# An antibody Fv against Luteibacter queuine/archaeosine tRNA-ribosyltransferase

Target, queuine/archaeosine tRNA-ribosyltransferase from Luteibacter (possibly a single domain): MKYCDGQVSQLGDIVSLGGKLGTVVSDIDGGQYGISPEYSAEQWAYLGAGVMIEFESYGLIHYIEPEHDLVLVHRAESK

Starting Fv, numbered sequentially along each chain: VH: QVQLQQSGGGLVQPGGSMKIFCAASGFTFSSYTMDWVRQSPEKGLEWVAEIETAFFNYETYYAESVKGRFTITRDDSKSRMSLQMNSLRAEDTGIYYCSGRYKNIDYWGQGTTVTVSS VL: DIQLTQTPLSLPVSLGDQASISCRSSQSFSESLISNLLHWYLQKPGQSPKLLIYKASNRASGVPDRFSGSGSGTDFTLKISSVEAEDLGVYFCSQPYGEPTFGGGTKLEIK

Predicted structure:
């Protein structure tokens, strides 16, 4: 998925929607998935494209295209 | 055995200050986003403030009606949350609930009454 | 702010009746997935609110299947297929987008 500013979404991205924070927990486009079973490829790869984003306030949401107010706040920290 | 036990509250004059508390047990408090929600006959349920987990650097959010007057804080090592309320007004009167959520799980405290009256 | 309007304000019932409660939002939430960000709570007398339905139609843990939620966009409905005494109290809809808001409540009470 690309954010509205053209940056490509990545696993672990911190995002904002409606002023509330969330995390990209499955990157279906990139084939990268979070550790927990609920974020796994077994769970979500069948969707074929996009990302799964988990918001503290909104729960788990699948995006193929971004909402206009979905904003990348920062990337995951480097190891 | 999940419990959010609230304390503090009571009667305070307009312009006064008060701190109310929420103590958690029976769950991993540090994983939960925590909120304050108040209830009054005039306005019903109103969201007041939110504090995120350490993963989101304890970011805080406030309803416009309380911004600049109220401060939400948490101490994960003690499984506790508090709300400092300054410059209190009559319209701040109500029952204050602490609430915690994690994914589809939602817990609420028993409520504590705050009365702002001359 | 998104305002939530509940109808009716009071719903008198006999035990075993069906009950239906409506919640309307003042505007659509953004994009398709947020149309499901509506939650339902029950506040029993003397208690704090308790989550019944999340994301319009999903029952919270321990909630009996006589409770069902439906709707999208601006119109949402909570149904109780056969009211029991433990179901009495005030029902609230809520939404978490931006500044969270709650409906004014619907009191389910005995005729």
């Amino acid at each position: 998925m690309k954010y509205c500013d053209g940056q490509v979404s990545q696993l672990g991205d911190i995002v904002s929607l409606g002023g509330k924070l969330g995390t990209v927990v499955s990157d279906i486009d990139g084939g990268q998935y979070g550790i927990s079973p609920e974020y796994s490829a077994e769970q979500w790869a069948y969707l074929g494209a996009g990302v799964m984003i988990e918001f503290e306030s909104y729960g788990l949401i699948h995006y193929i295209e971004p909402e206009h107010d979905l904003v990348l706040v920062h990337r995951a920290e480097s190891k | 055995q999940v419990q959010l036990q609230q304390s503090g509250g009571g009667l305070v004059q307009p312009g006064g200050s008060m701190k109310i508390f929420c103590a958690a047990s029976g769950f991993t408090f540090s994983s939960y986003t925590m909120d304050w929600v108040r209830q009054s006959p005039e306005k019903g349920l109103e969201w007041v403030a939110e504090i995120e987990t350490a993963f989101f650097n304890y970011e805080t959010y406030y309803a416009e009606s309380v911004k600049g007057r109220f401060t939400i804080t948490r101490d994960d090592s003690k499984s506790r949350m508090s709300l400092q309320m300054n410059s209190l007004r009559a319209e701040d009167t109500g029952i204050y609930y602490c609430s915690g959520r994690y994914k589809n799980i939602d817990y609420w405290g028993q409520g504590t009454t705050v009365t702002v009256s001359s | 702010d998104i305002q939530l309007t509940q109808t009716p304000l009071s719903l008198p019932v006999s035990l075993g009746d069906q009950a239906s409660i409506s919640c309307r939002s003042s505007q659509s939430f953004s994009e398709s997935l947020i149309s499901n960000l509506l939650h339902w709570y029950l506040q029993k007398p003397g208690q704090s609110p308790k989550l019944l339905i999340y994301k319009a139609s999903n029952r919270a843990s321990g909630v009996p299947d006589r409770f069902s939620g439906s709707g999208s966009g601006t119109d949402f409905t909570l149904k109780i297929s056969s009211v029991e005494a433990e179901d009495l109290g005030v029902y609230f809809c809520s939404q978490p987008y931006g500044e969270p808001t709650f409906g004014g409540g619907t009191k389910l009470e005995i005729k």

All structures and effects on binding described here were predicted by a model, not measured in a laboratory.

## 1. Heavy-chain Glu52 to Arg

Heavy-chain Glu52, in CDR-H2, sat close to the like charge of target Glu56. With Arg in its place, the Fv was less likely to bind, by the model, and could not be placed reliably. Charge reversal was no remedy, perhaps because Arg was too long for the space. The starting design remained the parent sequence.

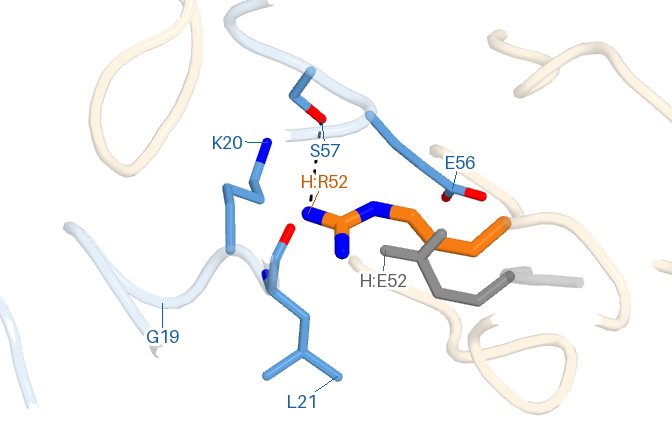
Heavy-chain Glu52 to Arg, with the old side chain gray, the new one orange, and target residues including Lys20, Glu56 and Ser57 blue. Each close-up shows one of several predicted models, with close polar atoms joined by dashes; the text counts only contacts that most of the models share.

## 2. Heavy-chain Glu50 to Trp and Glu52 to Pro; light-chain Leu33 to Val and Gly98 to Asp

Heavy-chain Glu50 formed a salt bridge with target Lys20, and Glu52 lay near target Glu56. Light-chain Leu33 rested on target Ile61, while Gly98 grazed target Gly18, Lys20 and Tyr58. The model rated this mutant far less likely to bind and gave it no dependable pose. Losing the salt bridge may have mattered, but no mutation could be singled out.

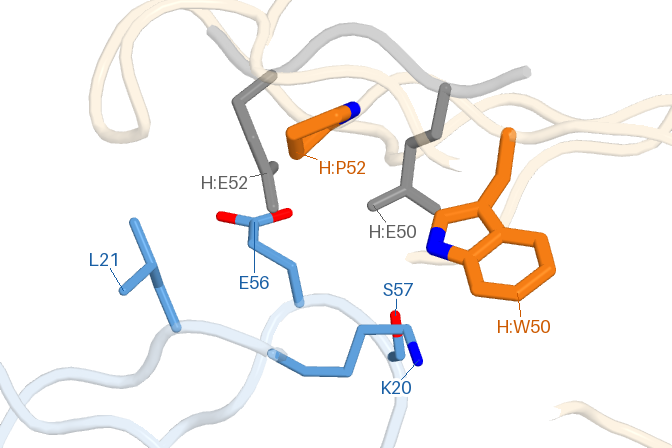
Heavy-chain Glu50 to Trp and Glu52 to Pro, with target Lys20, Leu21, Glu56 and Ser57.

## 3. Heavy-chain Thr33 to Tyr, Thr53 to Tyr and Phe56 to Ile; light-chain Leu33 to Gln

Target Glu56 was hydrogen-bonded to heavy-chain Thr33 and brushed by Thr53. Heavy-chain Phe56 covered target Ile14, Leu21, Gly22 and Glu56, and light-chain Leu33 met target Ile61. Binding became less likely, by the model, and the placement was uncertain. The tyrosines may have crowded target Glu56, though the other mutations could equally have contributed.

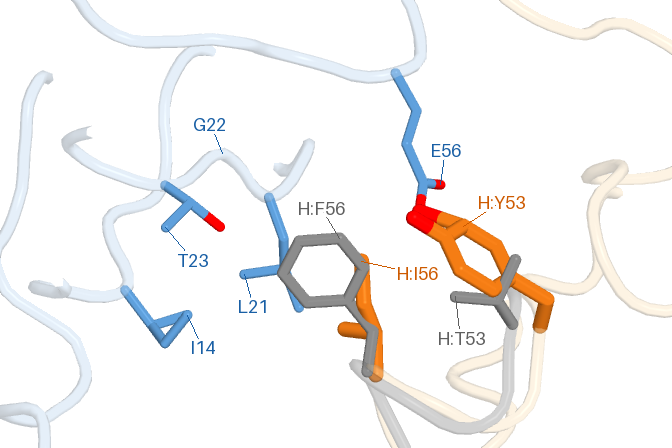
Heavy-chain Phe56 to Ile and Thr53 to Tyr, with target Ile14, Leu21, Thr23 and Glu56.

## 4. Light-chain Leu33 to Ile

Light-chain Leu33, in CDR-L1, lay against target Ile61. The Ile mutant was about as likely to bind, by the model, and was not kept. Ile retained that contact and reached target His62, while light-chain Ser32 gained a hydrogen bond to target Glu67. Either aliphatic shape apparently served.

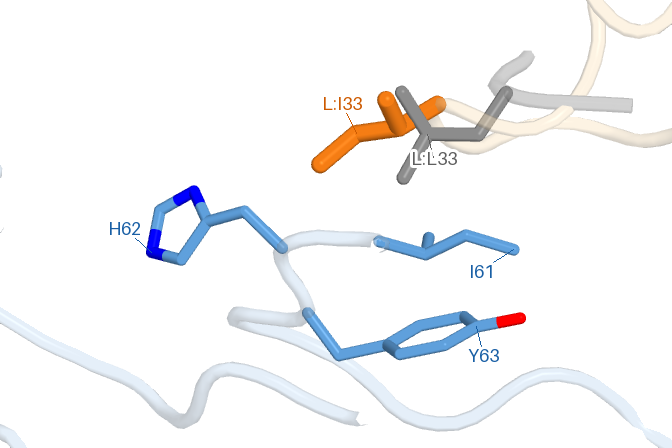
Light-chain Leu33 to Ile, with target Ile61, His62 and Tyr63.

## 5. Heavy-chain Thr53 to Ser

Heavy-chain Thr53 made only glancing contact with target Glu56. Ser left the modelled likelihood of binding essentially unchanged, so the parent sequence stood. Its backbone and side chain hydrogen-bonded to Glu56, but heavy-chain Phe56 left target Ile14, which may have offset the gain.

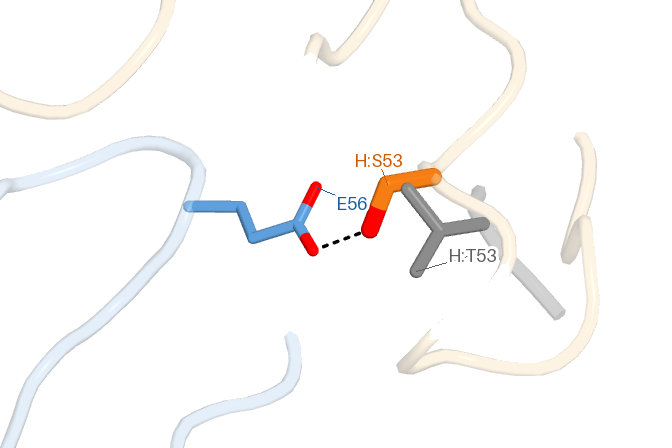
Heavy-chain Thr53 to Ser, with target Glu56.

## 6. Light-chain Tyr97 to Glu

Light-chain Tyr97, in CDR-L3, packed against target Leu17, Gly18 and Tyr58 and hydrogen-bonded to target Asp69. Glu made the Fv far less likely to bind, by the model, and no reliable pose emerged. It probably both sacrificed the ring's packing and brought a negative charge toward Asp69.

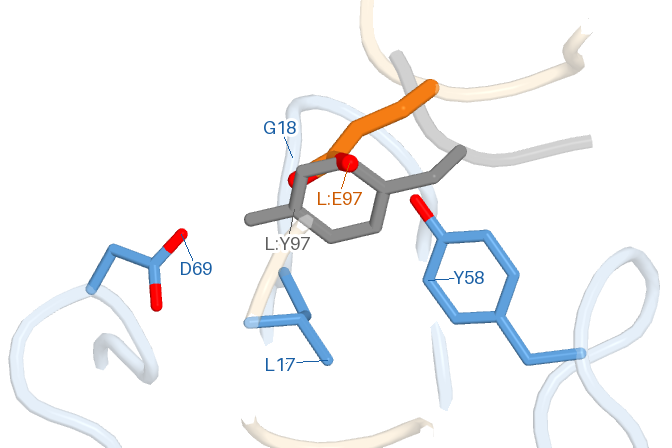
Light-chain Tyr97 to Glu, with target Leu17, Gly18, Tyr58 and Asp69.

## 7. Light-chain Ser32 to Gly

Light-chain Ser32, in CDR-L1, had no persistent contact with the target. The Gly mutant was more likely to bind, by the model, and became the parent sequence.

Gly made no steady contact either, but its neighbours did. Light-chain Leu33 packed on target Glu67, and Glu31 hydrogen-bonded to the backbone of target His68, though it also approached the like charge of Glu67. Heavy-chain Lys103 lost its packing on target Glu38, and light-chain Tyr97 its bond to target Asp69. The contacts gave no clear explanation, but glycine's backbone freedom may have let the loop settle better.

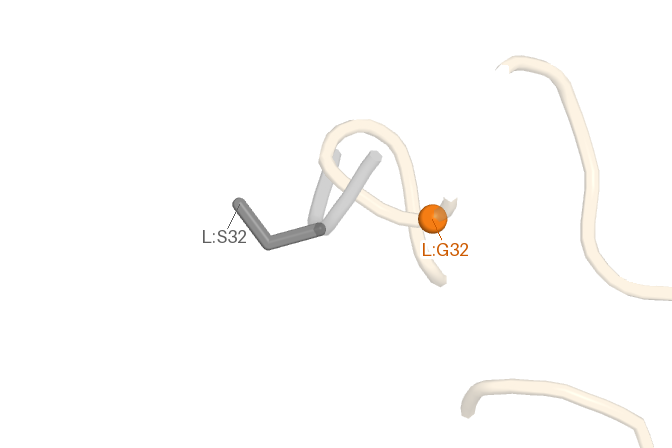
Light-chain Ser32 to Gly, with no target residue near enough to draw.

## 8. Heavy-chain Glu52 to Leu

In the new parent sequence, heavy-chain Glu52 only skimmed target Glu56. With Leu, the model found binding far more likely, and the mutation was carried forward.

Leu packed on target Glu56, as heavy-chain Thr33 now did, and the backbone of heavy-chain Thr53 hydrogen-bonded to it. Heavy-chain Glu50 gained a hydrogen bond to target Ser57 as Arg101 lost one, and heavy-chain Phe55 left target Ile14. Since Arg had fared poorly here, the site probably preferred an uncharged, medium-sized side chain that could lie along Glu56 while neighbours satisfied its carboxylate.

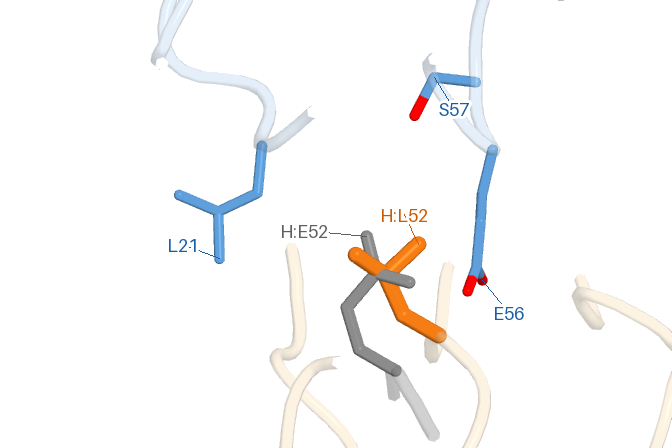
Heavy-chain Glu52 to Leu, with target Leu21, Glu56 and Ser57.

## 9. Heavy-chain Thr33 to Lys and Lys103 to Val; light-chain Leu33 to His and Tyr97 to His

Heavy-chain Thr33 hydrogen-bonded to target Glu56, while Lys103 formed salt bridges with target Glu38 and Glu54 and a hydrogen bond with Tyr39. Light-chain Leu33 now lay on target Tyr63, and Tyr97 touched target Leu17 and Gly18 and was again bonded to Asp69. This combination was far less likely to bind, by the model, and had no trustworthy pose. Several polar anchors changed at once, so the cause could not be isolated.

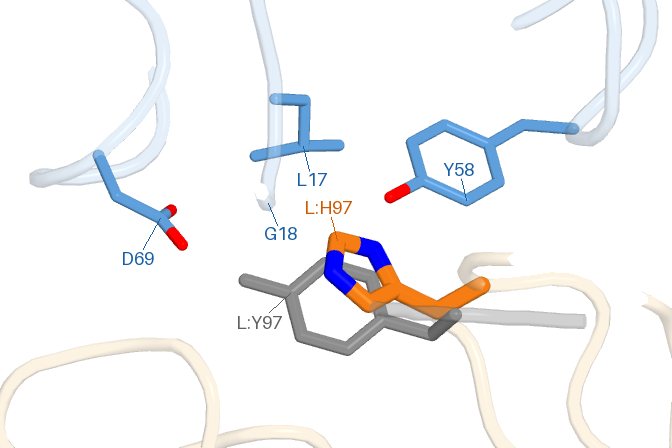
Light-chain Tyr97 to His, with target Leu17, Gly18, Tyr58 and Asp69.

## 10. Heavy-chain Phe56 to Ser and Glu59 to Phe; light-chain Ile34 to Asn and Pro100 to Glu

Heavy-chain Phe56 spanned target Ile14, Leu21, Gly22, Thr23 and Glu56, and Glu59 leaned on target Leu21. Light-chain Ile34 met target Glu67, and Pro100 grazed target Lys20. The model judged binding about as likely as before, and the mutations were not retained.

Heavy-chain Ser56 hydrogen-bonded to target Glu56, and Phe59 kept the Leu21 contact. The new light-chain side chains touched little or nothing, and heavy-chain Lys103 lost its bonds to target Tyr39 and Glu54. The ring at heavy-chain position 56 seemed dispensable, although the other mutations may have compensated.

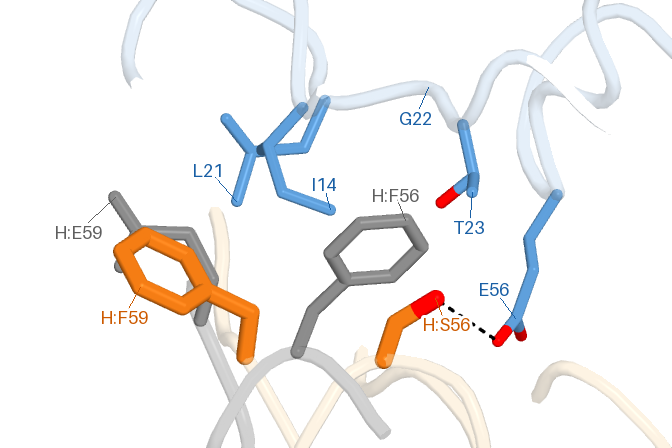
Heavy-chain Phe56 to Ser and Glu59 to Phe, with target Ile14, Leu21, Thr23 and Glu56.

## 11. Heavy-chain Lys103 to Tyr

Heavy-chain Lys103, in CDR-H3, engaged target Glu38, Glu54 and Tyr39. The Tyr mutant was far less likely to bind, by the model. The Fv shifted, putting Tyr on target Trp44, Met52 and His62, and breaking the bonds from heavy-chain Thr33 to target Glu56 and from heavy-chain Glu50 to target Lys20. The positive charge had probably helped hold the Fv in register.

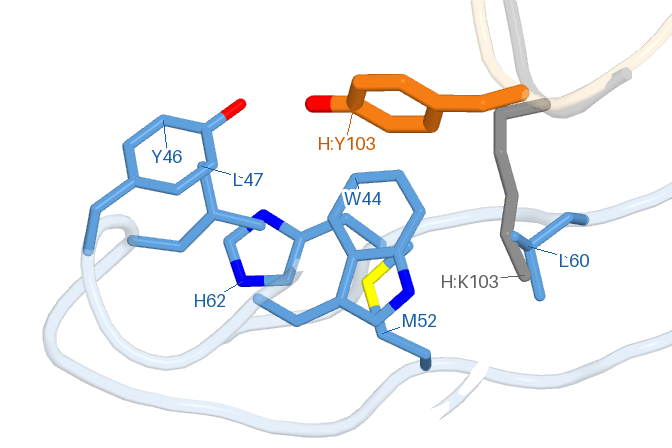
Heavy-chain Lys103 to Tyr, with the old binder laid onto the new pose beside target Trp44, Met52 and His62.

## 12. Heavy-chain Phe56 to Leu

Heavy-chain Phe56, in CDR-H2, covered target Ile14, Leu21 to Thr23, and Glu56. Leu made no appreciable difference to the modelled likelihood of binding, and the parent sequence stayed. It touched only target Leu21 and Glu56, suggesting that the ring's wider reach added little.

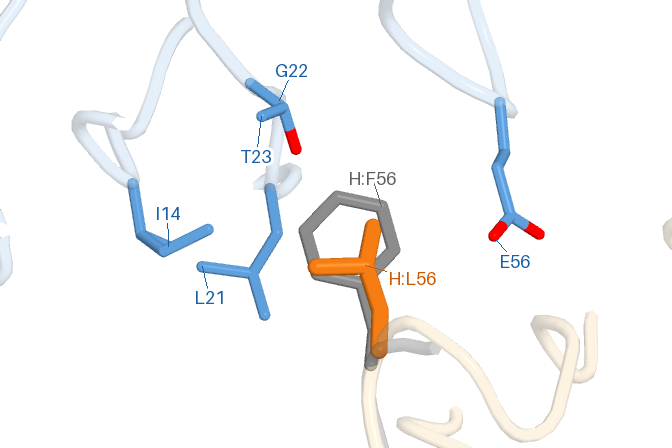
Heavy-chain Phe56 to Leu, with target Ile14, Leu21, Thr23 and Glu56.

## 13. Heavy-chain Phe56 to Ile; light-chain Leu33 to Gln, Lys55 to Pro and Gly98 to Arg

Heavy-chain Phe56 lay on the patch around target Leu21, and light-chain Leu33 on target Tyr63. Light-chain Lys55 hydrogen-bonded to the backbone of target Leu60, and the Gly98 backbone to target Lys20 and Tyr58. By the model, this mutant was far less likely to bind.

The pose moved. Light-chain Arg98 found a salt bridge with target Asp69 and Pro55 met target Tyr58, but heavy-chain Thr33, Leu52 and Thr53 all lost contacts with target Glu56. Bulk at the glycine position may have displaced the Fv, though that mutation was never tested alone.

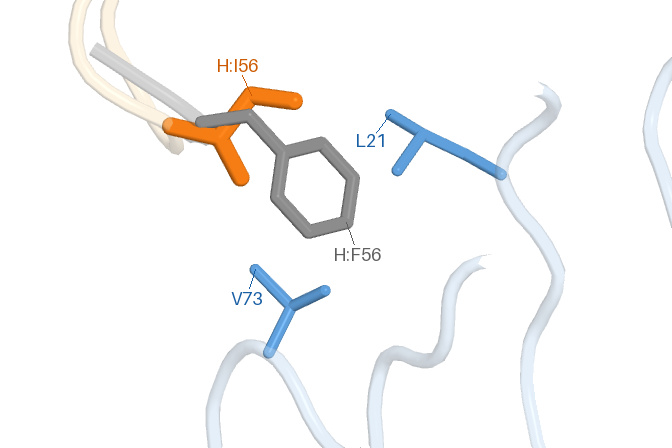
Heavy-chain Phe56 to Ile, with the old binder laid onto the new pose beside target Leu21 and Val73.

## 14. Heavy-chain Phe56 to Arg

The ring of heavy-chain Phe56 touched both the nonpolar patch at target Ile14 and Leu21 and the acidic target Glu56. Arg left the Fv far less likely to bind, by the model, with no well-defined placement. As Leu had been tolerated, and Ser in combination, the trouble was probably the long, charged side chain rather than loss of the ring.

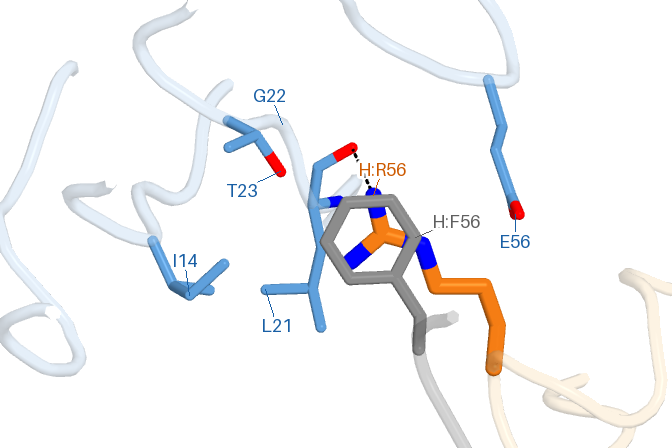
Heavy-chain Phe56 to Arg, with target Ile14, Leu21, Thr23 and Glu56.

## 15. Light-chain Tyr97 to Phe

Light-chain Tyr97 packed on target Leu17 and Gly18 and hydrogen-bonded to target Asp69. Removing its hydroxyl made binding far less likely, by the model. Phe still packed on Leu17 and Gly18 and also met target Tyr58, but could not bond to Asp69. Together with the Glu mutant, this suggested a need for an uncharged hydrogen-bond donor on the ring. Mutant 7 had improved while that bond lapsed, however, so the explanation may be incomplete.

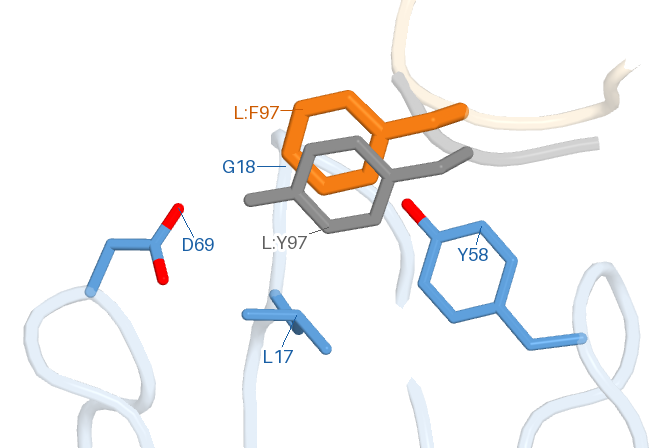
Light-chain Tyr97 to Phe, with target Leu17, Gly18, Tyr58 and Asp69.

## 16. Heavy-chain Phe55 to Ser

Heavy-chain Phe55 rested on target Thr23. The model rated the Ser mutant about equally likely to bind, and it was not adopted. Ser merely brushed target Glu56, and heavy-chain Phe56 also lost Thr23, so this edge of the interface probably contributed little.

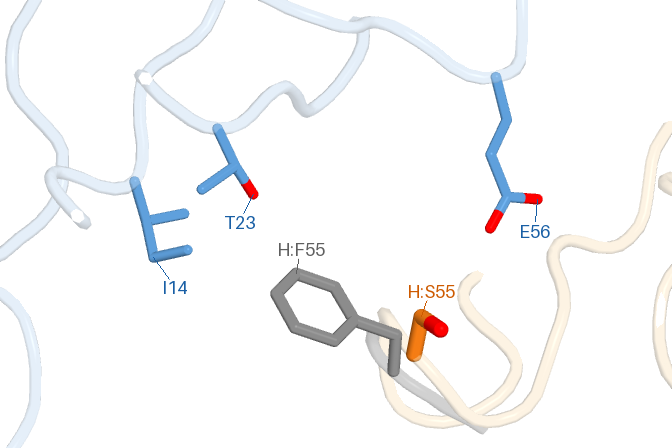
Heavy-chain Phe55 to Ser, with target Ile14, Thr23 and Glu56.

## 17. Heavy-chain Phe56 to Leu; light-chain Glu31 to Arg, Leu33 to Val and Ile34 to Asp

Heavy-chain Phe56 covered the patch around target Leu21. Light-chain Glu31 had no steady partner, Leu33 touched target Tyr63, and Ile34 touched target Glu67. This mutant was more likely to bind, by the model, and became the parent sequence.

Heavy-chain Leu56 kept target Leu21 and Glu56. Light-chain Val33 formed a backbone-to-backbone hydrogen bond with target His62 and packed along His62, Tyr63 and Ile64. Light-chain Arg31, Ser35 and Leu37 gathered on target Ile61, the Gly32 backbone bonded to target Glu67, and Asp34 made no lasting contact. Because Phe56 to Leu had been neutral alone, the gain probably came from the CDR-L1 mutations, whose individual shares were unknown.

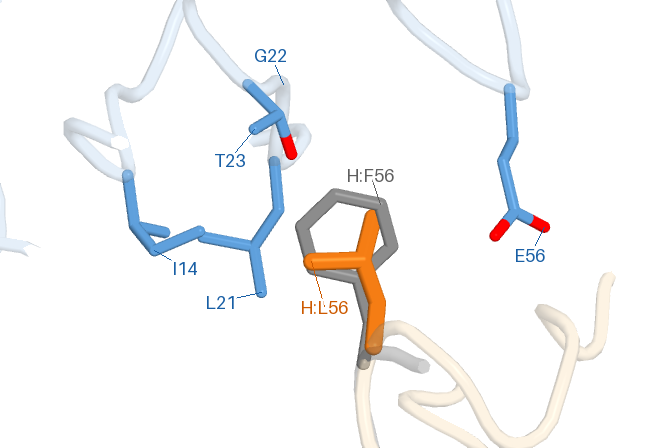
Heavy-chain Phe56 to Leu, with target Ile14, Leu21, Thr23 and Glu56.

## 18. Light-chain Arg31 to Lys

Light-chain Arg31 lay against target Ile61. With Lys, the Fv was neither more nor less likely to bind, by the model, and Arg was retained. Lys exchanged that packing for a salt bridge with target Asp69, apparently an even trade.

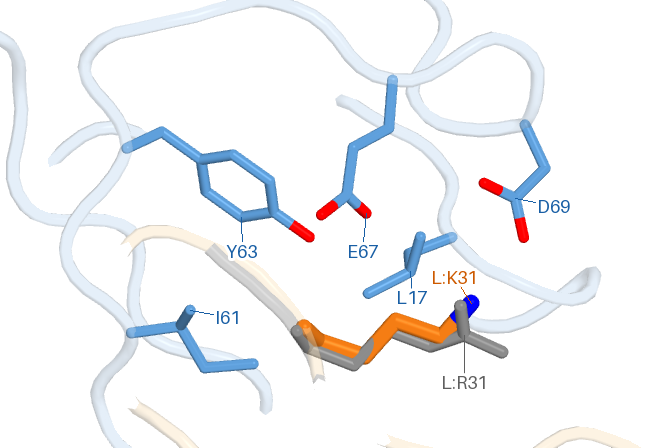
Light-chain Arg31 to Lys, with target Ile61, Tyr63, Glu67 and Asp69.

## The best design

Mutant 17 was the best overall, with a confidently predicted interface, and was far more likely to bind than the starting design, by the model. It carried heavy-chain Glu52 to Leu and Phe56 to Leu, and light-chain Glu31 to Arg, Ser32 to Gly, Leu33 to Val and Ile34 to Asp.

Final sequence: VH: QVQLQQSGGGLVQPGGSMKIFCAASGFTFSSYTMDWVRQSPEKGLEWVAEILTAFLNYETYYAESVKGRFTITRDDSKSRMSLQMNSLRAEDTGIYYCSGRYKNIDYWGQGTTVTVSS VL: DIQLTQTPLSLPVSLGDQASISCRSSQSFSRGVDSNLLHWYLQKPGQSPKLLIYKASNRASGVPDRFSGSGSGTDFTLKISSVEAEDLGVYFCSQPYGEPTFGGGTKLEIK

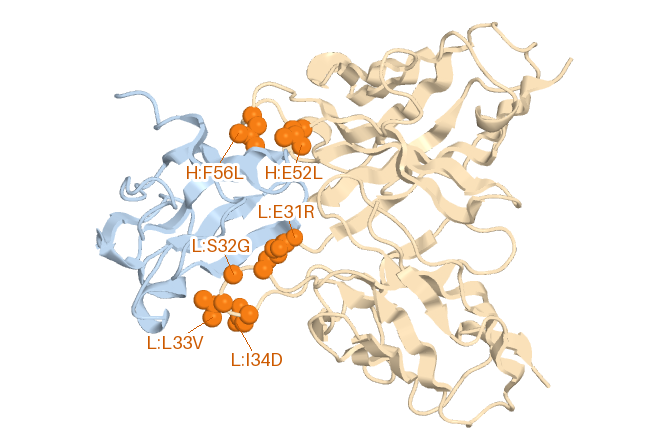
The final complex, with the target pale blue, the binder pale orange, and side chains that differ from the start as orange spheres.

## What this target wants from a binder

The predictions favored enclosing target Glu56 with uncharged residues: Leu at heavy-chain position 52 for packing, and small hydroxyl side chains at 33 and 53 for hydrogen bonds. They also favored Lys at heavy-chain 103 facing target Glu38, and Tyr at light-chain 97 between target Leu17 and Asp69. The salt bridge from heavy-chain Glu50 to target Lys20 and the backbone bonds of light-chain Gly98 persisted in the best design, though neither position was tested alone.

In CDR-L1, the model preferred Gly at light-chain 32 and a loop lying along target Ile61 to Ile64, with an aliphatic residue at 33 and either Arg or Lys at 31. Heavy-chain 55 and 56 did not need aromatic rings.

The predictions argued against Arg at heavy-chain 52 or 56, Tyr at heavy-chain 103, and Glu or Phe at light-chain 97. Although the site was rich in acidic residues, added positive charge was no general route to better predicted binding, and new contacts did not make up for disturbing those around target Glu56.